The target is RelE, the toxin of an addiction module from Weissella, possibly represented here by a single domain. The site spans helices, strands and loops, and mixes nonpolar side chains with charged and polar ones. The binder is an antibody Fv, numbered sequentially along each chain rather than by an antibody convention. All structures and binding effects described here are computed, and none has been measured.

Target sequence: MTNSGLAWLKEAVSDYKKLDGSQKVQVDKGLEKIKNDPYNAGKPLAGNLITLREIKMKRLGLRIIFMPTDEGPIVAEIIVIGKRSDDLAFKQAARRINF

Starting design: VH: QVQLQESGPGLVKPSETLSLTCTVSGGSISSSGYYWGWIRQPPGKGLEWIGSIAQRGTTQYNPSLKSRVTISVDTSKNQFSLKMNSMTAADTAVYYCARGGLPAGGLTTKGGGKLSSYWGQGTLVTVSS VL: QSALTQPPSVSGAPGQRVAISCTGSSANIGGFGNVHWYQQLPRTAPKLLIYGNDKRPSGVPDRFSGSQSGTSASLVITGLQPEDEADYFCQSIDLSEKSDVFGTGTKVTVL

In silico complex, binder last:
């Protein structure tokens, strides 16, 4: 899944497929921000996750966790699309990437 | 393969600014996916994370030190640096630079990314009047 | 910044099993912080021993193993050997401090 400028963890593809249509529309807007400017989209995570970033979709209660990369044609790797609750998406990311 | 080497003064006077540089060889500081950190260890004591910098200048600092710490990158020299203001005797320690994280594209390899961690040899900084 | 708590020392005879605890909080290990372990041989820099709670880098013997449960983690060394005499540190992210935190360190002595 790479002709869009994004690479996806297998679990992140599953996250996306679980979204309803209105969620997909808003998540797609976040993904376009990532494609256009991955190093300035969203906010960095902390500590040893500093190479990861998050975009919050506050009204949906969702966030996208991703890692920017300079390995064009891929500009970012999508790790989690998950619920905004305090740390759930971060827990999913940590489990998926072994950081 | 990749090697990190700290350089800078071994002796700093109280109230002065420490300036250390980490030179990276066998790899590029511009490689995505990695972060570059400073850690210190007072003699006979444990490790204290000072701060880290990711590519493009994103920084995070230890909250107890952040008011006096700056970490920066010089990509043209393949180096990153630590400045720490207002040094006191309590800041006497071995200072390490380190690379963490994983190479770009590693998340898609099904291993969940292998964490890498490379440390310099460390440099003793003594704060003495 | 809070450190992760480790026992100051543990010891064992060659061939024995030793375990090192690493205790944190819901803000780090109990939250989403994976635990990493470092071995520091005398007068050397720390070296990554375990990452992602229980993964071994290439070259680390399988007598080293890690685990995490609740707000705590454990490093186990089986078949203890004289060269395992070193300091061992755990590390995790702390979300409330937006930082990396190390454990207090454990000296392993081989009797």
């Amino acid at each position: 899944m790479t002709n869009s400028g994004l690479a996806w963890l297998k679990e992140a593809v599953s996250d996306y497929k679980k979204l309803d249509g209105s969620q997909k529309v808003q998540v797609d807007k976040g993904l376009e921000k990532i494609k256009n400017d991955p190093y300035n989209a969203g906010k960095p995570l902390a500590g040893n996750l500093i190479t990861l970033r998050e975009i919050k979709m506050k009204r949906l209660g969702l966030r996208i966790i991703f890692m920017p990369t300079d390995e064009g044609p891929i500009v970012a790797e999508i790790i989690v699309i998950g619920k905004r609750s305090d740390d759930l998406a971060f827990k999913q990311a940590a489990r998926r990437i072994n950081f | 393969q990749v090697q990190l080497q700290e350089s800078g003064p071994g002796l700093v006077k109280p109230s002065e600014t420490l300036s250390l540089t980490c030179t990276v060889s066998g790899g590029s500081i511009s490689s995505s996916g990695y972060y570059w950190g400073w850690i210190r260890q007072p003699p006979g004591k444990g490790l204290e994370w000072i701060g880290s910098i990711a590519q493009r200048g994103t920084t995070q600092y230890n909250p107890s030190l952040k008011s006096r710490v700056t970490i920066s990158v010089d990509t043209s020299k393949n180096q990153f640096s630590l400045k720490m203001n207002s040094m006191t005797a309590a800041d006497t320690a071995v200072y390490y630079c380190a690379r963490g994280g994983l190479p770009a594209g590693g998340l898609t390899t099904k291993g969940g990314g292998k964490l890498s961690s490379y440390w310099g040899q460390g440099t003793l900084v003594t704060v003495s009047s | 910044q809070s450190a992760l708590t480790q026992p100051p020392s543990v010891s064992g005879a060659p061939g024995q099993r030793v375990a090192i605890s690493c205790t944190g909080s819901s803000a780090n290990i109990g939250g989403f912080g994976n635990v990493h372990w470092y071995q520091q041989l005398p007068r050397t820099a720390p070296k990554l021993l375990i990452y992602g709670n229980d993964k071994r880098p290439s070259g680390v013997p399988d007598r080293f193993s890690g685990s995490q449960s609740g707000t705590s983690a454990s490093l186990v060394i089986t078949g203890l050997q004289p060269e395992d005499e070193a300091d061992y540190f755990c590390q995790s992210i702390d979300l409330s401090e937006k930082s990396d935190v190390f454990g207090t360190g454990t000296k392993v002595t081989v009797l």

Each variant is made from the working design, the best so far, and compared with it. Its replacements are discarded unless stated otherwise.

The first variant combines heavy-chain L115R with light-chain S99G and is predicted to impair binding. L115 originally rests against target F99, while light-chain S99 grazes target A46 and G47. The variant has no reliable placement, so its contacts are unknown, but a charged arginine may be a poor partner for the aromatic ring.

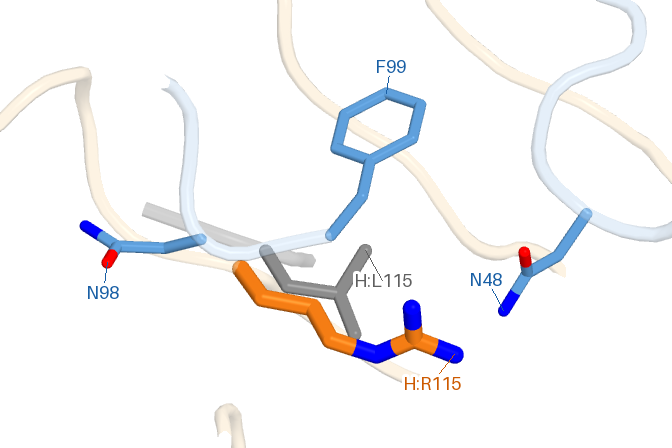
Heavy-chain L115R near target N48, N98 and F99, with the old side chain gray, the new one orange and target residues blue. Each close-up shows one of several predicted models, with close polar atoms joined by dashes; the description keeps to bonds found in a majority of the models.

Heavy-chain G112L with light-chain I93L is predicted to be harmless, though no real help. Position 112 stays at the fringe, near target R96. Leucine at 93 meets target A46, G47 and L49 just as isoleucine does, as suits an exchange between similar nonpolar side chains.

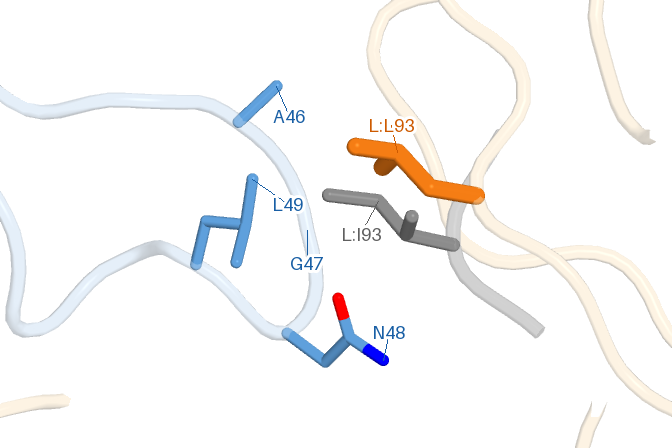
Light-chain I93L beside target A46, G47, N48 and L49.

Heavy-chain G33L and G113Q together are predicted to destabilize the complex severely. G33 lies lightly against target T51 and M67, and G113 against target I97 and N98. No dependable model of the new complex emerges. Either glycine may provide clearance or backbone flexibility, and the pair does not reveal which matters.

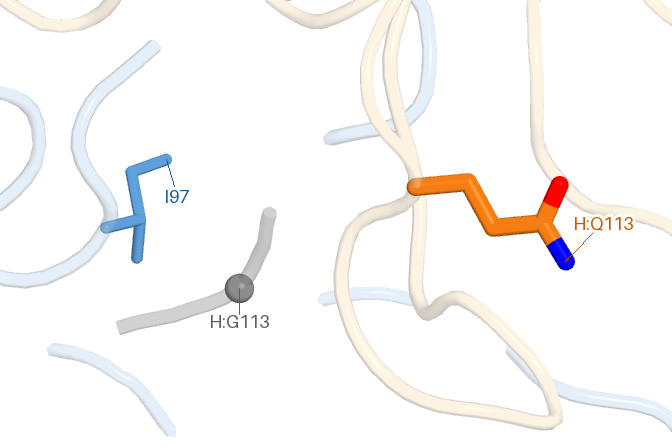
Heavy-chain G113Q beside target I97.

Pairing heavy-chain L107V with light-chain K98E is predicted to weaken binding greatly, leaving the docking uncertain. L107 normally nestles among target M67, E77, I79 and I97, a largely nonpolar patch that the shorter valine may fail to fill. The charge reversal at light-chain 98, which contacts target A46, could also contribute.

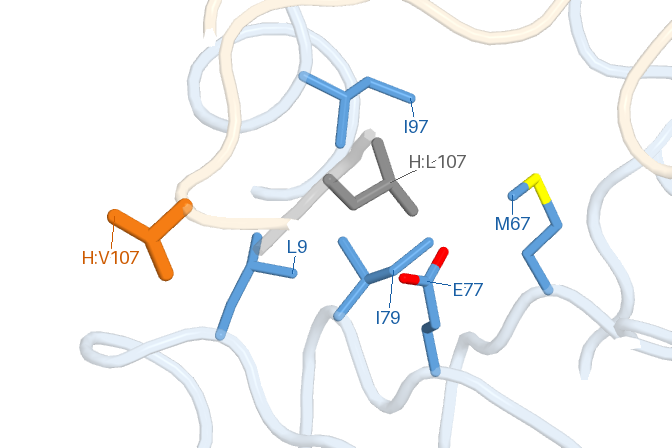
Heavy-chain L107V among target L9, M67, E77, I79 and I97.

A variant carrying heavy-chain G33N and L115I is predicted to be harmful. The antibody docks differently: N33 meets target T69 and E77, with a backbone hydrogen bond to the latter, and position 115 leaves target F99 for I50. New contacts need not be gains when they come with a different arrangement.

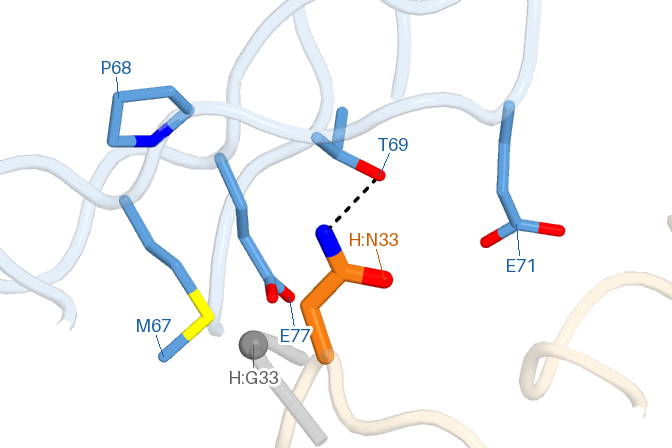
Heavy-chain G33N with target M67, P68, T69, E71 and E77.

Heavy-chain T58I with G113K is predicted to improve binding. Position 58 keeps its contacts with target P44 and I50, but trades a hydroxyl for hydrocarbon, which plausibly suits these nonpolar neighbors. K113 forms a hydrogen bond to the backbone of target R96, and heavy-chain L107 gains a backbone hydrogen bond to target E77. Neither replacement can be credited alone, and both enter the working design.

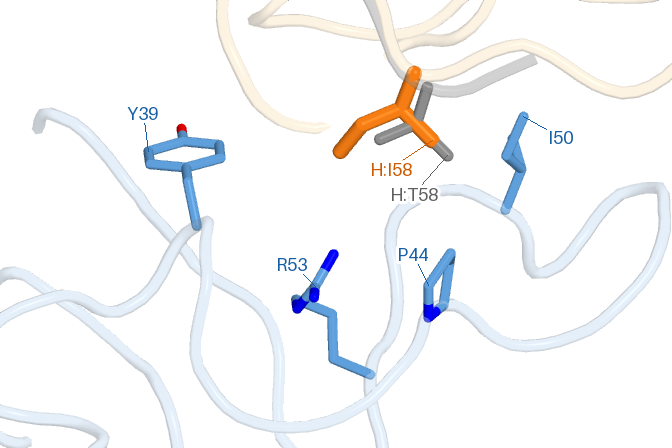
Heavy-chain T58I near target Y39, P44, I50 and R53.

Heavy-chain Y35N and P103T are jointly predicted to impair binding. The tyrosine covers target N48, I50 and T51, whereas the smaller asparagine reaches only I50. Position 103 loses its faint contact with target M67, and backbone hydrogen bonds from heavy-chain G105 and L107 to target E77 disappear. These losses apparently outweigh new contacts made by heavy-chain K113 and L115.

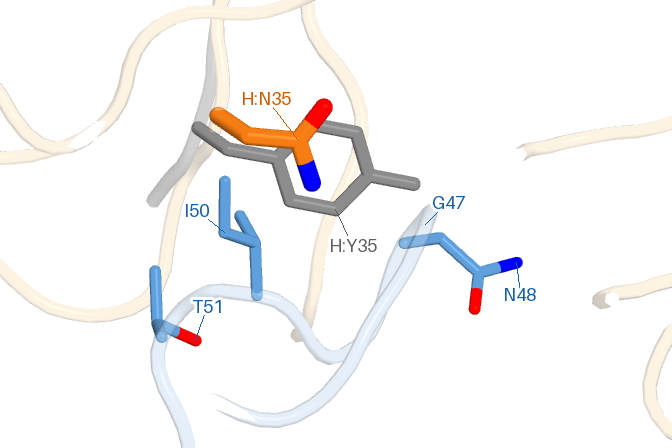
Heavy-chain Y35N with target G47, N48, I50 and T51.

The combination of light-chain F32V and I93L is predicted to stabilize the complex. Position 32 moves from target L49 and A94 to D87, F90 and K91, while position 93 retains only L49. Light-chain N34 gains a hydrogen bond to target R95. The compact valine may fit the helix surface better than the ring does, although it is not tested alone. Both replacements are carried forward.

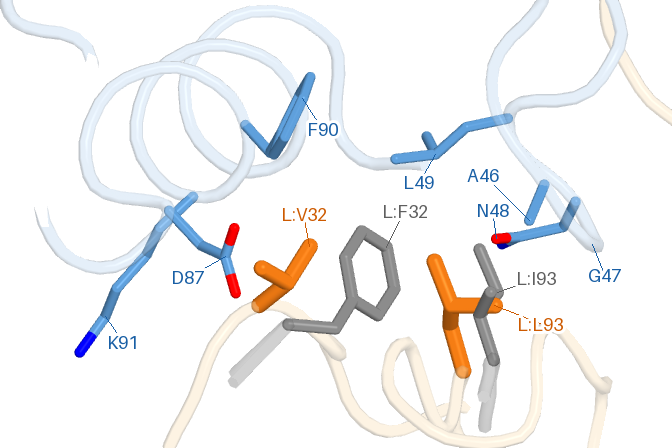
Light-chain F32V and I93L with target A46, G47, N48, L49, D87, F90 and K91.

Heavy-chain L107K with light-chain N34K is predicted to be very harmful, and the antibody finds no convincing position. The first replacement would put a charge into the patch formed by target M67, I79 and I97. The second removes an amide that hydrogen-bonds to target R95 and the A94 backbone, and would bring a positive charge near that arginine. Either could explain the result.

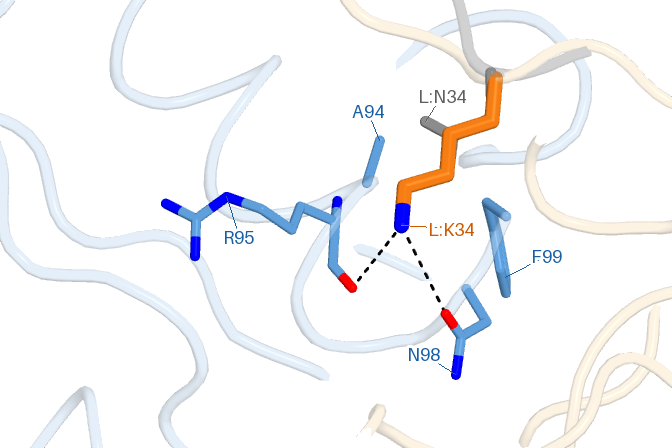
Light-chain N34K near target A94, R95, N98 and F99.

Replacing heavy-chain Y35 and G105 together, as Y35G and G105S, is predicted to weaken binding sharply. No trustworthy structure results. Glycine removes the whole ring that covers target N48, I50 and T51, while serine may disturb the backbone through which G105 hydrogen-bonds to target E77.

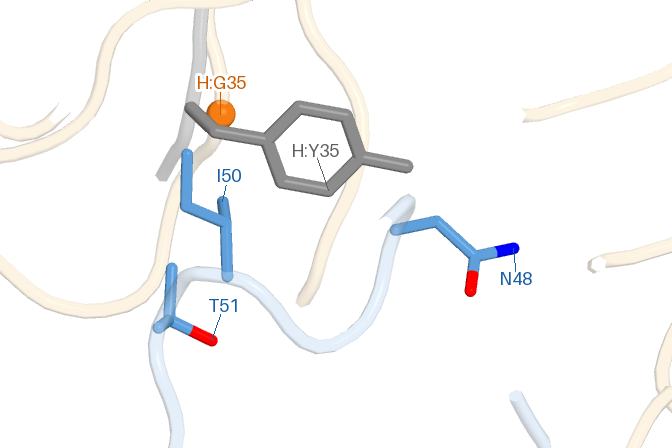
Heavy-chain Y35G beside target N48, I50 and T51.

For heavy-chain A54K with T108V, the prediction is strong destabilization of the complex, with no well-defined docking. A54 sits against target I50, where a long, charged side chain may not fit. T108 contacts target A7, W8 and L9 and hydrogen-bonds to E77 through both backbone and side chain. Valine has a similar shape but lacks the hydroxyl.

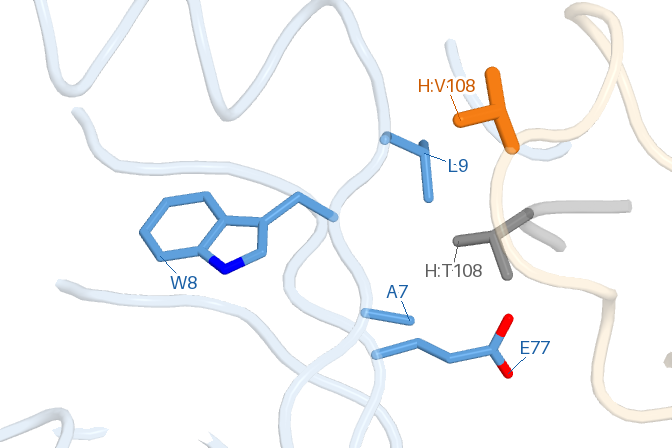
Heavy-chain T108V with target A7, W8, L9 and E77.

Heavy-chain R56G with L102F is predicted to impair binding. The phenylalanine extends its contacts from target F99 to M67 and I97. Glycine, however, gives up the salt bridge to target D70 and the contact with Y39, and hydrogen bonds to target E77 and R95 are lost elsewhere. Broader nonpolar contact does not seem to compensate.

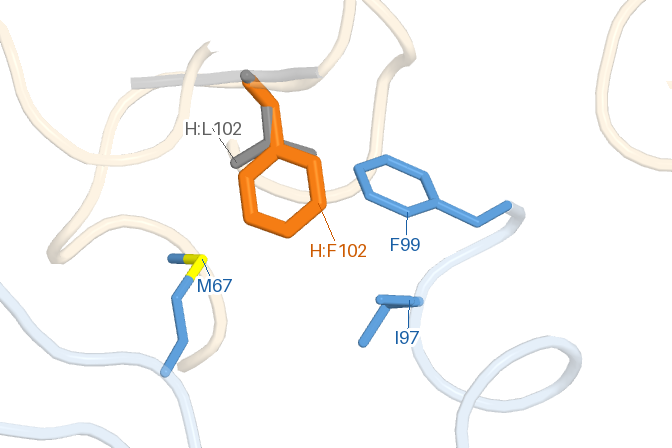
Heavy-chain L102F among target M67, I97 and F99.

On its own, heavy-chain G33D is predicted to weaken binding. The aspartate makes no lasting target contact, while heavy-chain A104 loses target T69 and G105 loses its hydrogen bond to target E77. Leucine and asparagine here also belong to poorer variants, which suggests that a side chain at this position disturbs the neighboring loop.

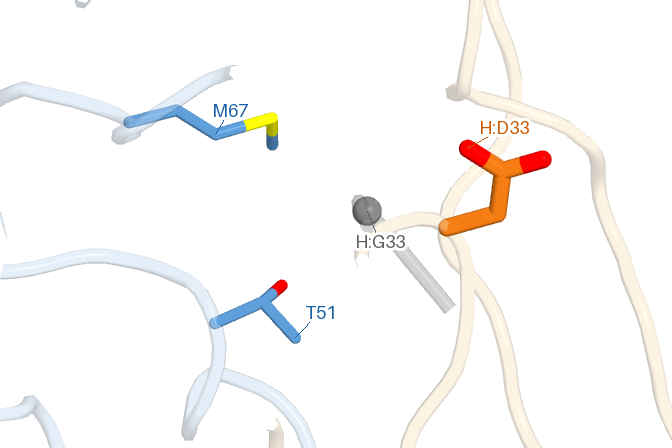
Heavy-chain G33D near target T51 and M67.

The single replacement heavy-chain Q60N is predicted to strengthen binding. Asparagine keeps the contact with target A46 and adds a hydrogen bond to the backbone of G47. Shortening the side chain by one carbon probably places its amide at a better distance from this loop. N60 joins the working design.

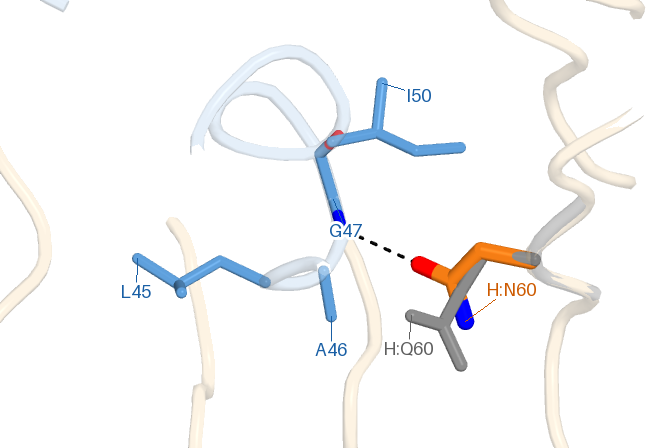
Heavy-chain Q60N beside target L45, A46, G47 and I50.

Heavy-chain S52L and G101A together are predicted to impair binding markedly. Leucine presses against target G47 and I50, where serine only brushes I50, and position 101 remains marginal to target F99. The antibody shifts, gaining some nonpolar contacts but losing hydrogen bonds to target D70 and E77. The added bulk may push it out of register.

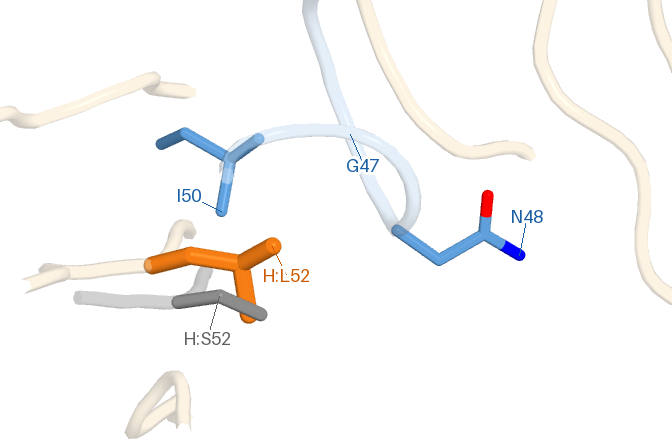
Heavy-chain S52L near target G47, N48 and I50.

Heavy-chain K110N is predicted to leave binding essentially unchanged. Although this lysine lies near target K10 in the starting design, it has no persistent contact in the working design, and neither does asparagine. There is apparently little repulsion to relieve.

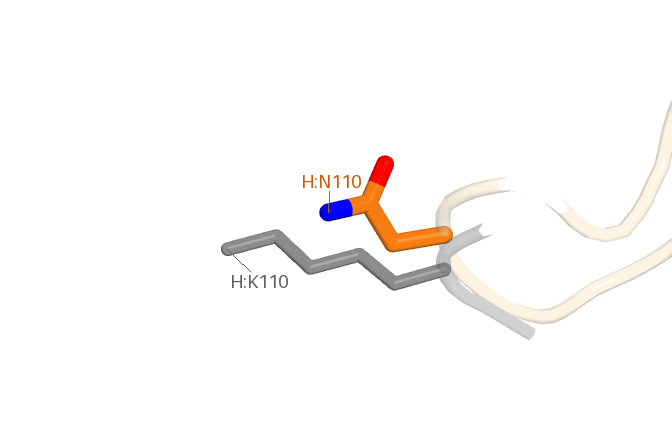
Heavy-chain K110N, with no target residue close enough to draw.

Heavy-chain L107D with L115S is predicted to destabilize the complex. Both positions lose their hold on the target, and heavy-chain T108 comes away from target A7, W8 and L9. Aspartate is ill suited to a nonpolar patch bordered by target E77, and serine offers little surface to target F99, so both may contribute.

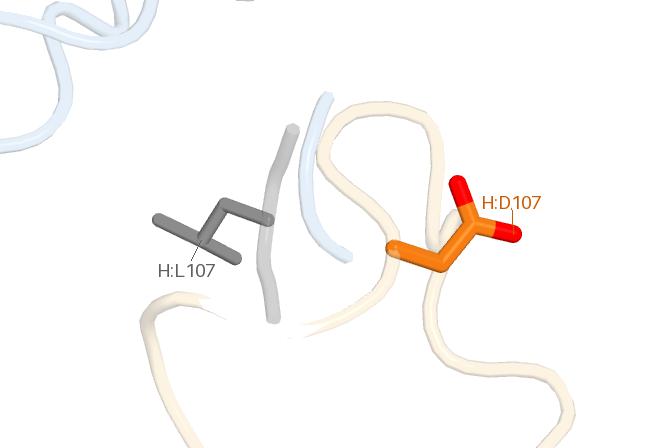
Heavy-chain L107D, with no target residue within drawing range.

Heavy-chain G57D is predicted to be neutral for binding. Neither residue engages the target steadily, which probably explains why the added charge is tolerated.

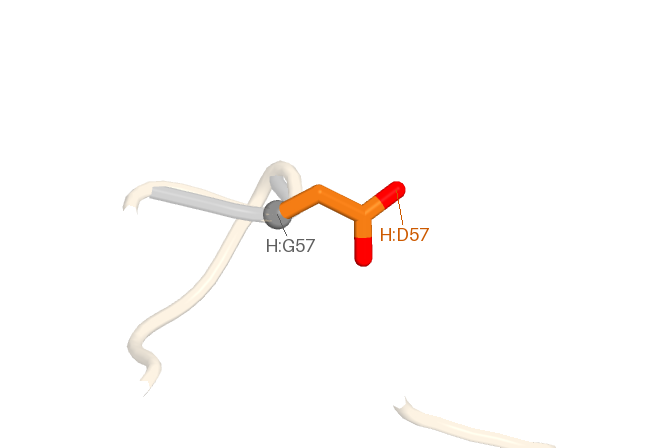
Heavy-chain G57D, with no target residue near enough to show.

The best design overall carries heavy-chain T58I, Q60N and G113K, together with light-chain F32V and I93L. It is predicted to bind far better than the starting design, and its interface is modelled with confidence.

Final design: VH: QVQLQESGPGLVKPSETLSLTCTVSGGSISSSGYYWGWIRQPPGKGLEWIGSIAQRGITNYNPSLKSRVTISVDTSKNQFSLKMNSMTAADTAVYYCARGGLPAGGLTTKGGKKLSSYWGQGTLVTVSS VL: QSALTQPPSVSGAPGQRVAISCTGSSANIGGVGNVHWYQQLPRTAPKLLIYGNDKRPSGVPDRFSGSQSGTSASLVITGLQPEDEADYFCQSLDLSEKSDVFGTGTKVTVL

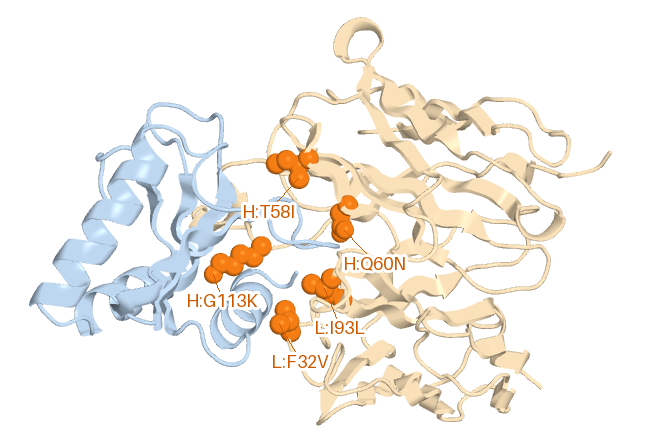
The whole final complex, with the target pale blue, the binder pale orange and side chains that differ from the start as orange spheres.

For this target, the predictions favor nonpolar contacts held in register by well-placed polar groups. On the heavy chain, they favor leucine at 107 against target M67, I79 and I97, leucine at 115 against target F99, and a broad ring at 35 over target N48, I50 and T51. The favored polar partners are T108 and the G105 and L107 backbones for target E77, R56 for target D70, and the short amide of N60 for the target G47 backbone. I58 suits target P44 and I50, while K113 ends up alongside target L9 and I97. On the light chain, the preferred arrangement places V32 against the helix bearing target F90 and K91, L93 against target L49, and N34 at the target A94 backbone.

The predictions argue against adding a side chain at heavy-chain 33, bulk at 52 or 54, or charge at 107 or 115, and against shrinking Y35 or removing the polar groups that meet target D70 and E77. Heavy-chain 57 and 110 appear tolerant but offer no gain. Most of these preferences are inferred from paired replacements, and those for heavy-chain G33 and N60 have the most direct support.